# Side-chain replacements in a minibinder against an Actinomycetes protein

The starting design is a 70-residue minibinder, modelled with its second helix and its third and fourth strands against the target, a pyridoxamine 5'-phosphate oxidase N-terminal domain-containing protein from Actinomycetes. All structures and outcomes here are computational predictions rather than measured results.

Target sequence: MALSTSEREAFLAQPHIAALSVEAAPDRAPLVVPIWYQYAAGGRPWLLTGTSSRKLELIRAAGRFTLMVQTVEPSIRYVAVSGTVEGYEDGTREQLTEMAARYLPADKVAGYVDFAWDDHGPQTKVVMQPGQWVSSDLGSV

Starting design: SKYEEMVELAKKQKKDGDKLEFFADDDKENAMALLETKKGVYLFYLVDNKIGYILVDDKKIAILIFIQLS

Predicted starting complex, target first:
């Protein structure tokens, strides 16, 4: 069964690991890699990635991407959202903290943010304007 | 190569009793080493032609961080 609007937004708001899919060269399959993302229901999905990363390079060239999340327990469910890039911003320490808090235990967030900010390199925030949704709940297991 | 540099860095940190594992994509442009020690787990990484490392409590945290770095 397809999810309602509120159901798919609530599911995407949970801190799943997303599959990022983005176009590559015309005769190559898309790049598909796992990524952290942020989303609040009714809002716009966004991600942080290295300013010089290959995935950001491909996102800029395509101007659009897909995020897909899924579970196999307690139910088999997936939500995919595709859209165009609404904007690019230089990543801030506050955005790094917000993102890390979704995926890491609370007591590990500050240490990760210090490392990412001081040692890893500049990040770019990419904001999606959501366009198309594909979703299904295939039943409880 | 940068991959070989990351591997050597992880091997130099390894002591007897530590468990060291290597993971890389096919072209070795994104790679990591997980070194489980008494102090925790070192994540050594190669991403965007940069090598670095961070010490964390366990493999799950290291893998979650590598997902975001790569």
């Amino acid at each position: 069964m397809a999810l309602s609007t509120s159901e798919r937004e609530a599911f995407l708001a949970q801190p799943h690991i997303a599959a990022l899919s983005v176009e590559a060269a015309p005769d190559r399959a898309p790049l598909v890699v796992p990524i952290w993302y942020q989303y609040a229901a009714g809002g716009r999905p966004w991600l942080l990635t290295g300013t010089s990363s290959r995935k950001l390079e491909l996102i800029r060239a395509a101007g659009r991407f897909t995020l897909m999340v899924q579970t196999v327990e307690p139910s088999i469910r997936y939500v995919a959202v595709s859209g165009t890039v609404e904007g690019y911003e230089d990543g801030t320490r506050e955005q790094l903290t917000e993102m890390a808090a979704r995926y890491l235990p609370a007591d590990k967030v500050a240490g990760y943010v210090d490392f990412a900010w001081d040692d890893h390199g500049p990040q770019t925030k990419v904001v999606m304007q959501p366009g198309q949704w594909v979703s299904s709940d295939l039943g409880s297991v | 190569s940068k991959y070989e540099e990351m591997v050597e860095l992880a091997k130099k940190q390894k002591k007897d009793g530590d468990k060291l594992e290597f993971f890389a994509d096919d072209d070795k442009e994104n790679a990591m080493a997980l070194l489980e020690t008494k102090k925790g787990v070192y994540l050594f990484y190669l991403v965007d032609n940069k090598i670095g490392y961070i010490l964390v409590d366990d493999k799950k945290i290291a893998i979650l961080i590598f997902i975001q770095l790569s």

Along the binder's helix, I61, L64, I65, I67 and L69 cover a largely nonpolar surface that includes target I17, P34, L104, P105, Y112 and F115. Binder L64, Q68 and S70 add hydrogen bonds. From the strands, binder Y45 and I54 lean on target F115, and in a loop binder D57 pairs with target K108.

1. The first step combines D48L and I61R. Binder D48, in a loop, only grazes target S53, while I61 rests on target P105. The calculation strongly disfavors the pair, and the starting design stays. The variant cannot be placed reliably on the target. A charged arginine may suit the nonpolar proline ring poorly, but its effect cannot be separated from that of the leucine.

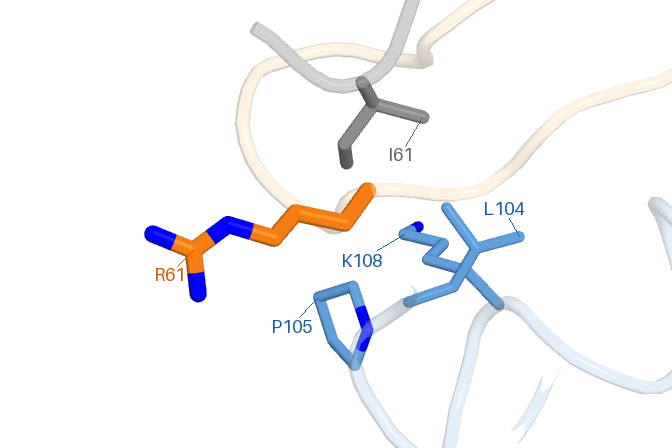
I61R near target L104, P105 and K108, with the variant laid onto the earlier design's pose (old side chain gray, new one orange, target residues blue). The close-ups each come from a single predicted structure, whose polar contacts are dashed; only those that persist from model to model count as bonds in the text.

2. I65Y replaces a helix isoleucine that lies against target L104 and Y112. The variant comes out behind in the prediction and is dropped. The tyrosine keeps both neighbors and reaches target F115, and contacts appear elsewhere, but binder L64 loses its backbone hydrogen bond to target W36. The larger ring may nudge the helix out of its seat.

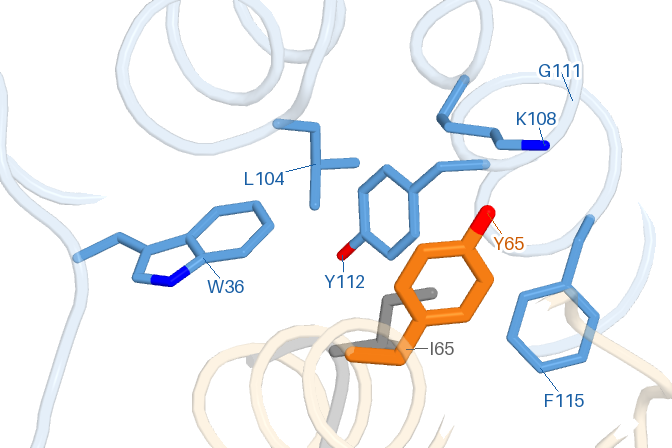
I65Y among target W36, L104, Y112 and F115.

3. I54Y changes a residue of the fourth strand whose partner is target F115. The modelled interface improves, and this becomes the best design so far. The tyrosine still meets target F115, adds packing against target Y112, and hydrogen-bonds to the backbone of target G111 and Y112. It probably suits this target helix because the ring can lie among aromatic side chains while the hydroxyl reaches the main chain.

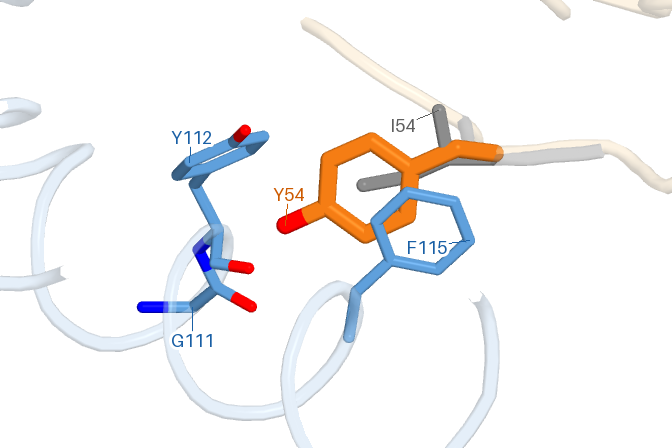
I54Y beside target G111, Y112 and F115.

4. K50Y and D57Q each remove a charge. Binder K50, on the fourth strand, hydrogen-bonds to the backbone of target D119 and H120, and D57 forms a salt bridge with target K108. Together they are predicted to diminish binding, so neither is kept. The tyrosine merely brushes target H120, the glutamine touches target K108 without charge pairing, and binder Q68 loses its bond to the backbone of target W36. These lost polar links are the likely cost.

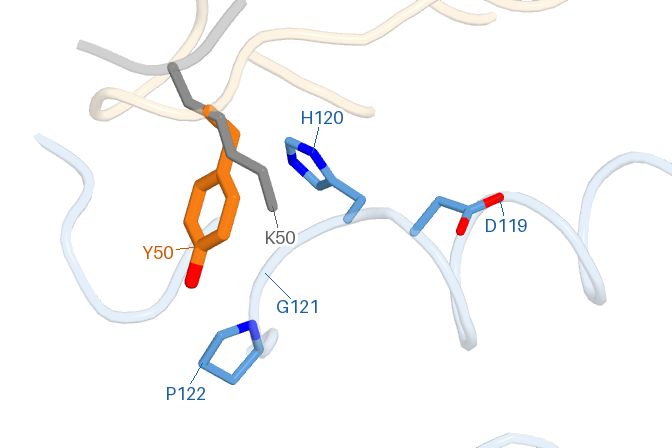
K50Y near target D119, H120, G121 and P122.

5. K50R is paired with S70L. The lysine bonds to the main chain of target D119 and H120, and the binder's terminal serine uses its backbone to bond to target K55. The variant falls far behind in the prediction and is set aside. All of those hydrogen bonds persist, and the arginine adds packing against target H120, so the contacts do not explain the drop.

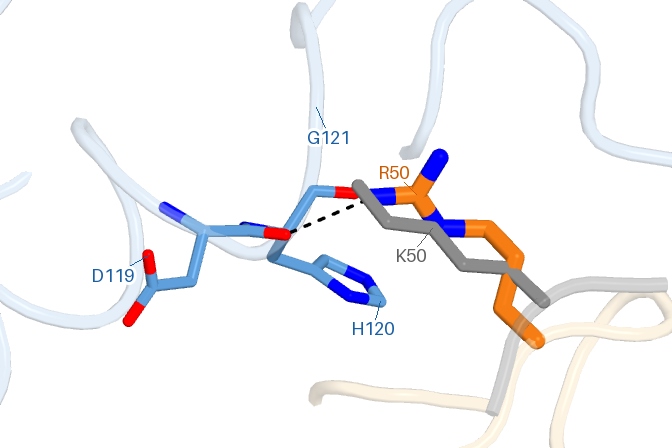
K50R alongside target D119, H120 and G121.

6. This step makes D57N, L64I and L69D. Binder D57 pairs with target K108, L64 touches target I17 and L104 and bonds through its backbone to target W36, and L69 sits against target F115 and H120. The modelled interface deteriorates sharply, and the set is discarded. No dependable bound arrangement emerges. A lost salt bridge, a beta-branched residue in the helix and a carboxylate against an aromatic ring could each contribute.

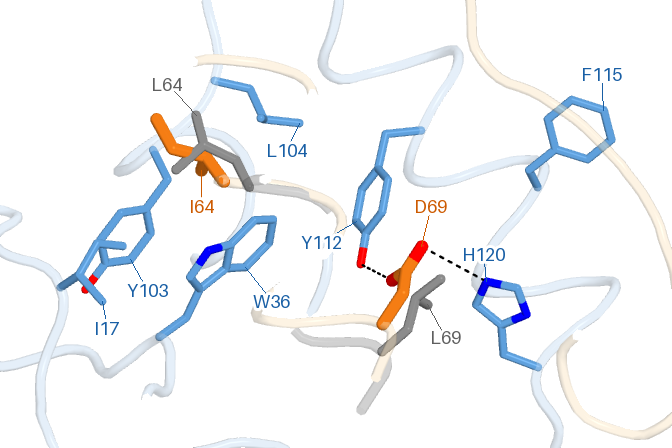
L64I and L69D with target I17, W36, L104, F115 and H120.

7. D48Y puts a ring in place of the loop aspartate, which now rests against target S53. The calculation disfavors it, and the aspartate stays. The tyrosine finds no partner beyond that same serine, while binder K50 loses its hydrogen bond to the backbone of target H120. Extra bulk here seems to disturb a neighbor and offer nothing in return.

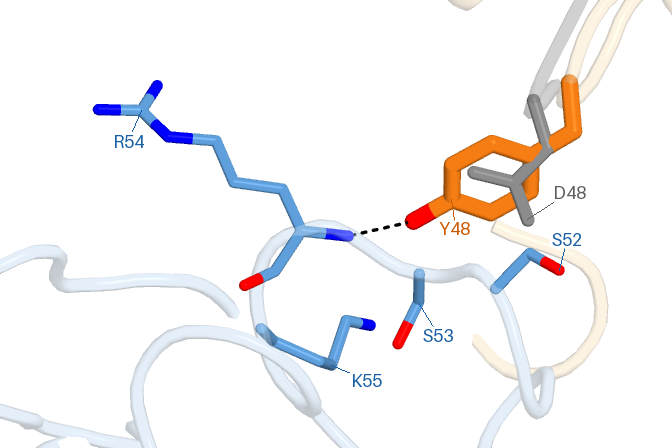
D48Y next to target S52, S53, R54 and K55.

8. D57Y and S70Y place tyrosines at the salt bridge to target K108 and at the backbone link to target K55. The pair is predicted to diminish binding greatly and is not carried forward. The binder's position becomes uncertain. Every step so far that removes binder D57 has lost ground, which suggests its charge matters, although each also includes other replacements.

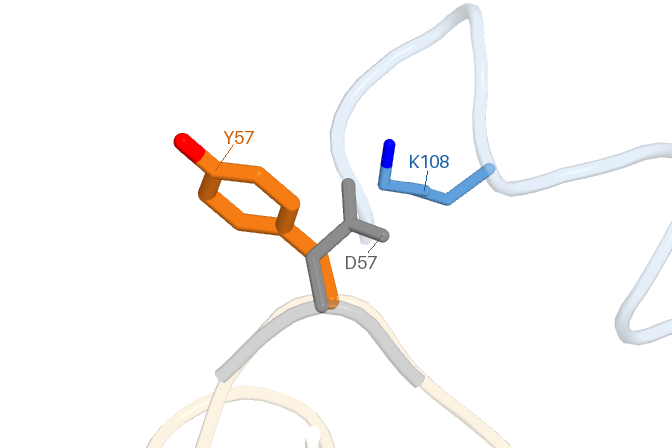
D57Y beside target K108.

9. A24S comes with I67M. Binder A24, on the first strand, has no lasting contact with the target, while I67 on the helix touches target P34 and I35. The variant comes out behind in the prediction and is dropped. The serine is equally unengaged, the methionine trades target I35 for target I17, and binder I65 gains contact with target W36. A flexible methionine may fit less snugly, or the serine may weaken the binder's own sheet.

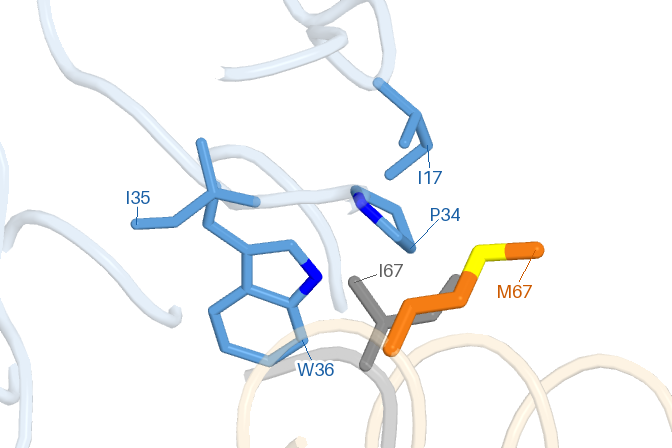
I67M with target I17, P34, I35 and W36.

10. L64N and Q68H alter neighboring turns of the helix. Binder L64 touches target I17 and L104 and makes a backbone bond to target W36, while Q68 lies against that tryptophan and bonds to the main chain of target W36 and L48. The calculation favors the pair, and both join the best design so far. The asparagine keeps the backbone bond, adds packing and a hydrogen bond with target W36, and bonds to the backbone of target Y103. The histidine lies against target W36 and Y112 and bonds to target Y112 and Q123. Binder L69 also reaches target Y112, while binder K50 releases target D119. Polar groups probably work on this nonpolar surface because they find partners, though neither replacement is tested alone.

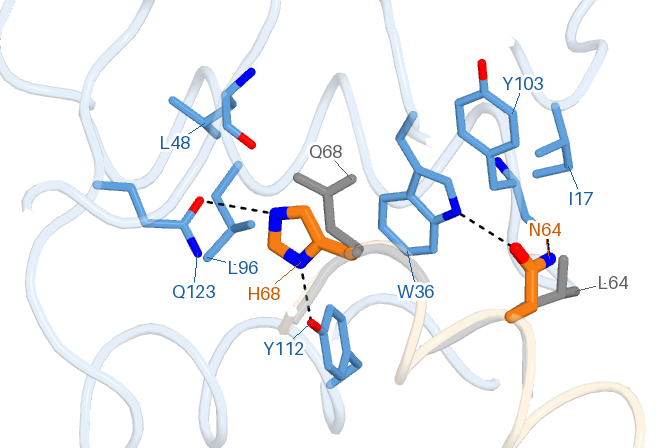
Q68H and L64N among target W36, Y103, Y112 and Q123.

11. Y54L replaces the strand tyrosine that contacts target Y112 and F115 and bonds to the backbone of target G111 and Y112. The modelled interface deteriorates markedly, so the tyrosine is retained. Leucine holds only the contact with target F115, as the original isoleucine did. This supports the reading of step 3: an aliphatic side chain seems unable to stand in for the ring and hydroxyl.

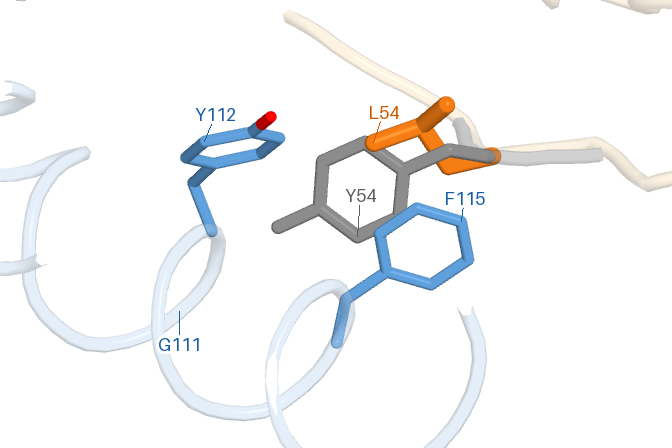
Y54L near target G111, Y112 and F115.

12. V47Y and I65Y enlarge two nonpolar residues. Binder V47, on the third strand, touches target H120, and I65 meets target L104 and Y112. The calculation strongly disfavors the combination, and it is dropped. No trustworthy complex is obtained. I65Y was already unfavorable alone in step 2, so crowding at the helix is a plausible cause, and the part played by V47Y cannot be read from this step.

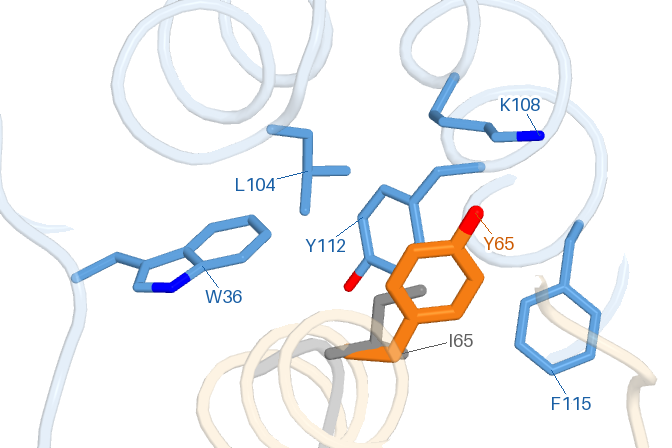
I65Y with target W36, L104, K108, Y112 and F115.

13. L69F changes the leucine near the end of the helix, which touches target Y112, F115 and H120 and bonds to that histidine through its backbone. The replacement is predicted to diminish binding and is not kept. Phenylalanine preserves these contacts and reaches target A116, but binder V47 loses touch with target H120. The ring may make room for itself at its neighbor's expense.

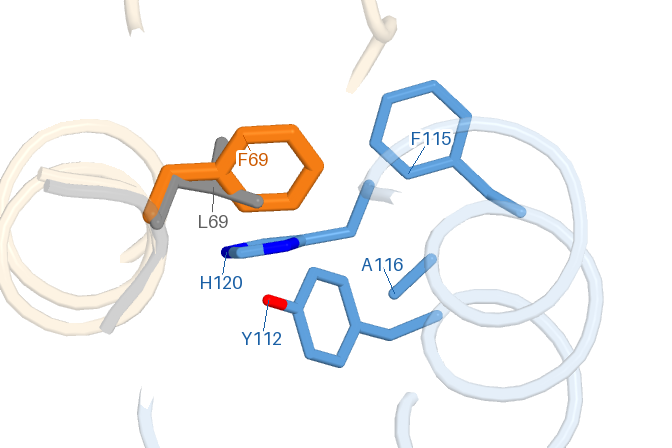
L69F among target Y112, F115, A116 and H120.

14. V47Y is now combined with Y54I. The valine contacts target H120, while binder Y54 engages target G111, Y112 and F115. This variant comes out far behind in the prediction, leaving the best design so far unchanged. Its placement is too uncertain to give contacts. Y54I undoes step 3, and after step 11 the loss of that tyrosine is a likely contributor.

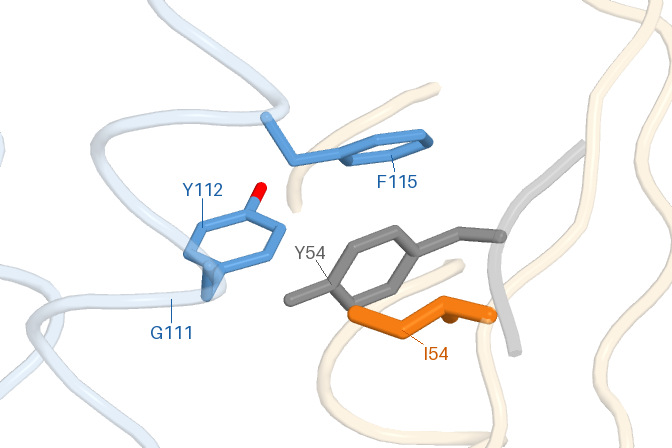
Y54I beside target G111, Y112 and F115.

15. K28G, E29D and V47Y are made together. Binder K28 and E29 lie in a loop without persistent target contacts, and V47 touches target H120. The set is predicted to boost binding, and all three are carried forward. The new loop residues remain unengaged, but the tyrosine contacts target G50, S52, S53 and H120 and hydrogen-bonds to the backbone of target T51 and S52. Binder Y45 gains packing and a hydrogen bond with target H120, binder D48 meets target S52, and binder S70 loses its bond to target K55. The small residues of this target loop probably leave its backbone accessible to a tyrosine. Still, V47Y lost in other company in steps 12 and 14, and the binder's loop replacements may share the credit.

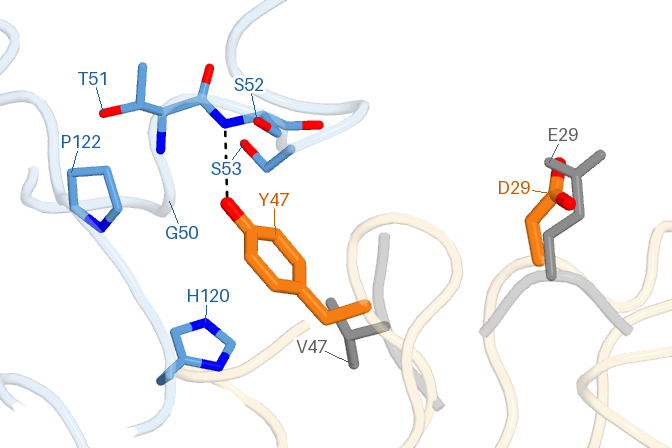
V47Y and E29D, with target G50, T51, S52, S53 and H120.

16. This step makes Y45F, Y54Q and I67V. Binder Y45 touches target F115 and bonds to target H120, Y54 engages target G111, Y112 and F115, and I67 now covers target I17, P34, I35 and W36. The modelled interface deteriorates severely, and none is kept. The calculation finds no convincing way to seat the binder. The replacements remove a hydroxyl, an aromatic ring and some nonpolar bulk respectively, and any of these losses could matter.

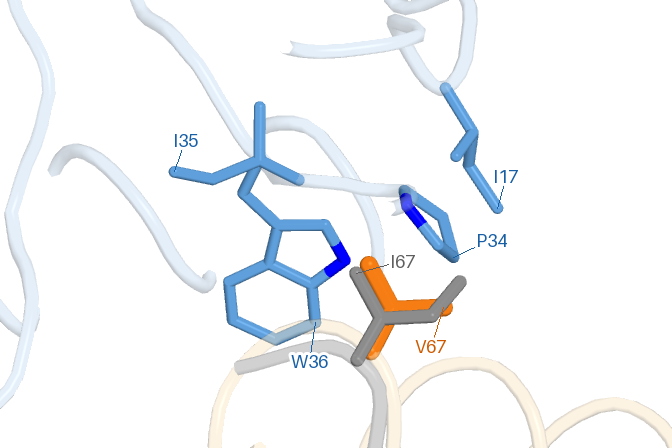
I67V near target I17, P34, I35 and W36.

17. L69K puts a charge on the helix where leucine meets target Y112, F115 and H120. It is strongly disfavored by the calculation, and the leucine stays. This replacement alone leaves the binder without a reliable position. The aromatic patch probably offers too little to repay stripping water from a charged group, which also fits the result with L69D in step 6.

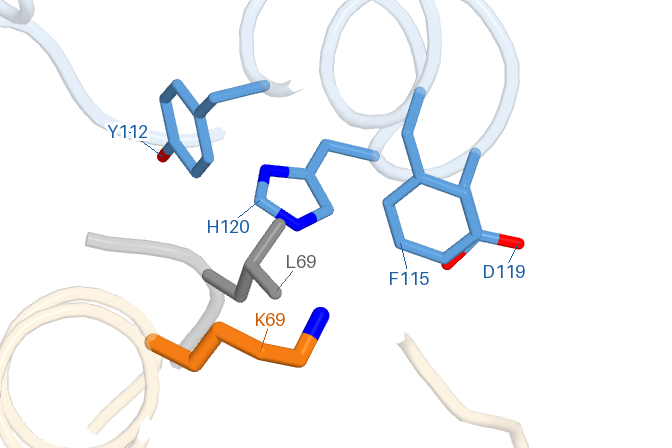
L69K with target Y112, F115, D119 and H120.

18. Y45G, Y47L and I65Y take rings off the third strand and add one to the helix. Binder Y45 contacts target F115 and H120, Y47 spans target G50 to S53 and H120, and I65 touches target W36, L104 and Y112. The variant lands far behind in the prediction and is discarded. No well-defined complex results. Losing the tyrosines' hydrogen bonds may compound the poor fit inferred earlier for I65Y.

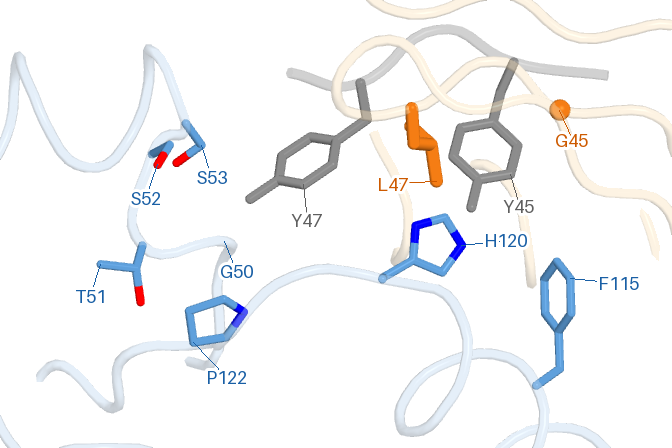
Y47L and Y45G near target G50, T51, S52, S53, F115 and H120.

19. Y53G accompanies I65L. Binder Y53, on the fourth strand, only skims target F115, while I65 lies against target W36, L104 and Y112. The pair is predicted to diminish binding substantially and is dropped. The bound geometry is again uncertain. Glycine may loosen the strand that carries binder Y54, or leucine's different branching may fit poorly, and this step cannot distinguish the two.

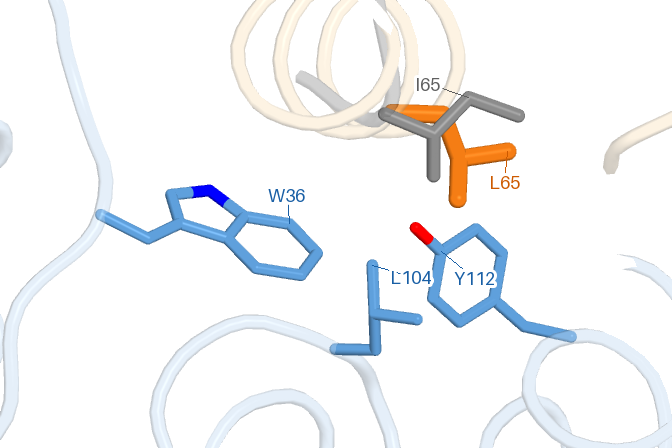
I65L beside target W36, L104 and Y112.

The best design overall comes from step 15 and carries K28G, E29D, V47Y, I54Y, L64N and Q68H. It comes out far ahead of the start in the prediction, and its interface is modelled with confidence.

Final design: SKYEEMVELAKKQKKDGDKLEFFADDDGDNAMALLETKKGVYLFYLYDNKIGYYLVDDKKIAINIFIHLS

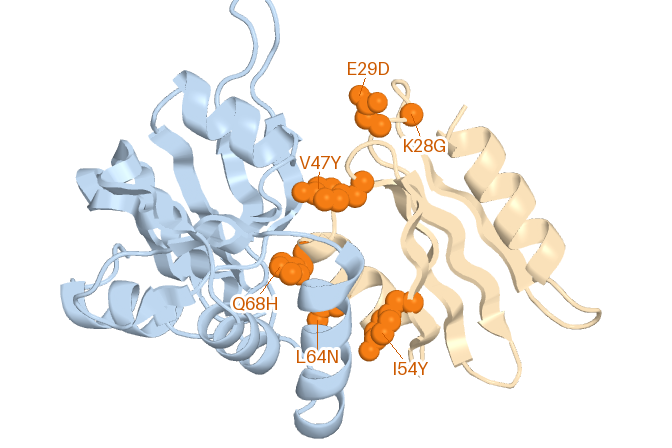
The final complex, with the target pale blue, the binder pale orange and the side chains that differ from the start as orange spheres.

Against this target, the predictions favor side chains that both pack and hydrogen-bond. The clearest case is tyrosine at binder position 54, lying against target Y112 and F115 and reaching the nearby backbone. Binder Y47 does similar work at the loop around target S52, and binder N64 and H68 do so around target W36, although these were favored only within combinations. Binder Y45 bonds to target H120, while binder D57 and D27 form salt bridges with target K108 and R28 respectively.

Elsewhere on the binder's helix, the predictions favor keeping medium-sized aliphatic residues: I61, I65, I67 and L69. Single replacements argue against aromatic bulk at binder positions 48, 65 and 69, a lysine at 69 and an aliphatic residue at 54. Combined replacements suggest, less firmly, avoiding the loss of the charge at 57 and the introduction of glycine into the strands at the interface.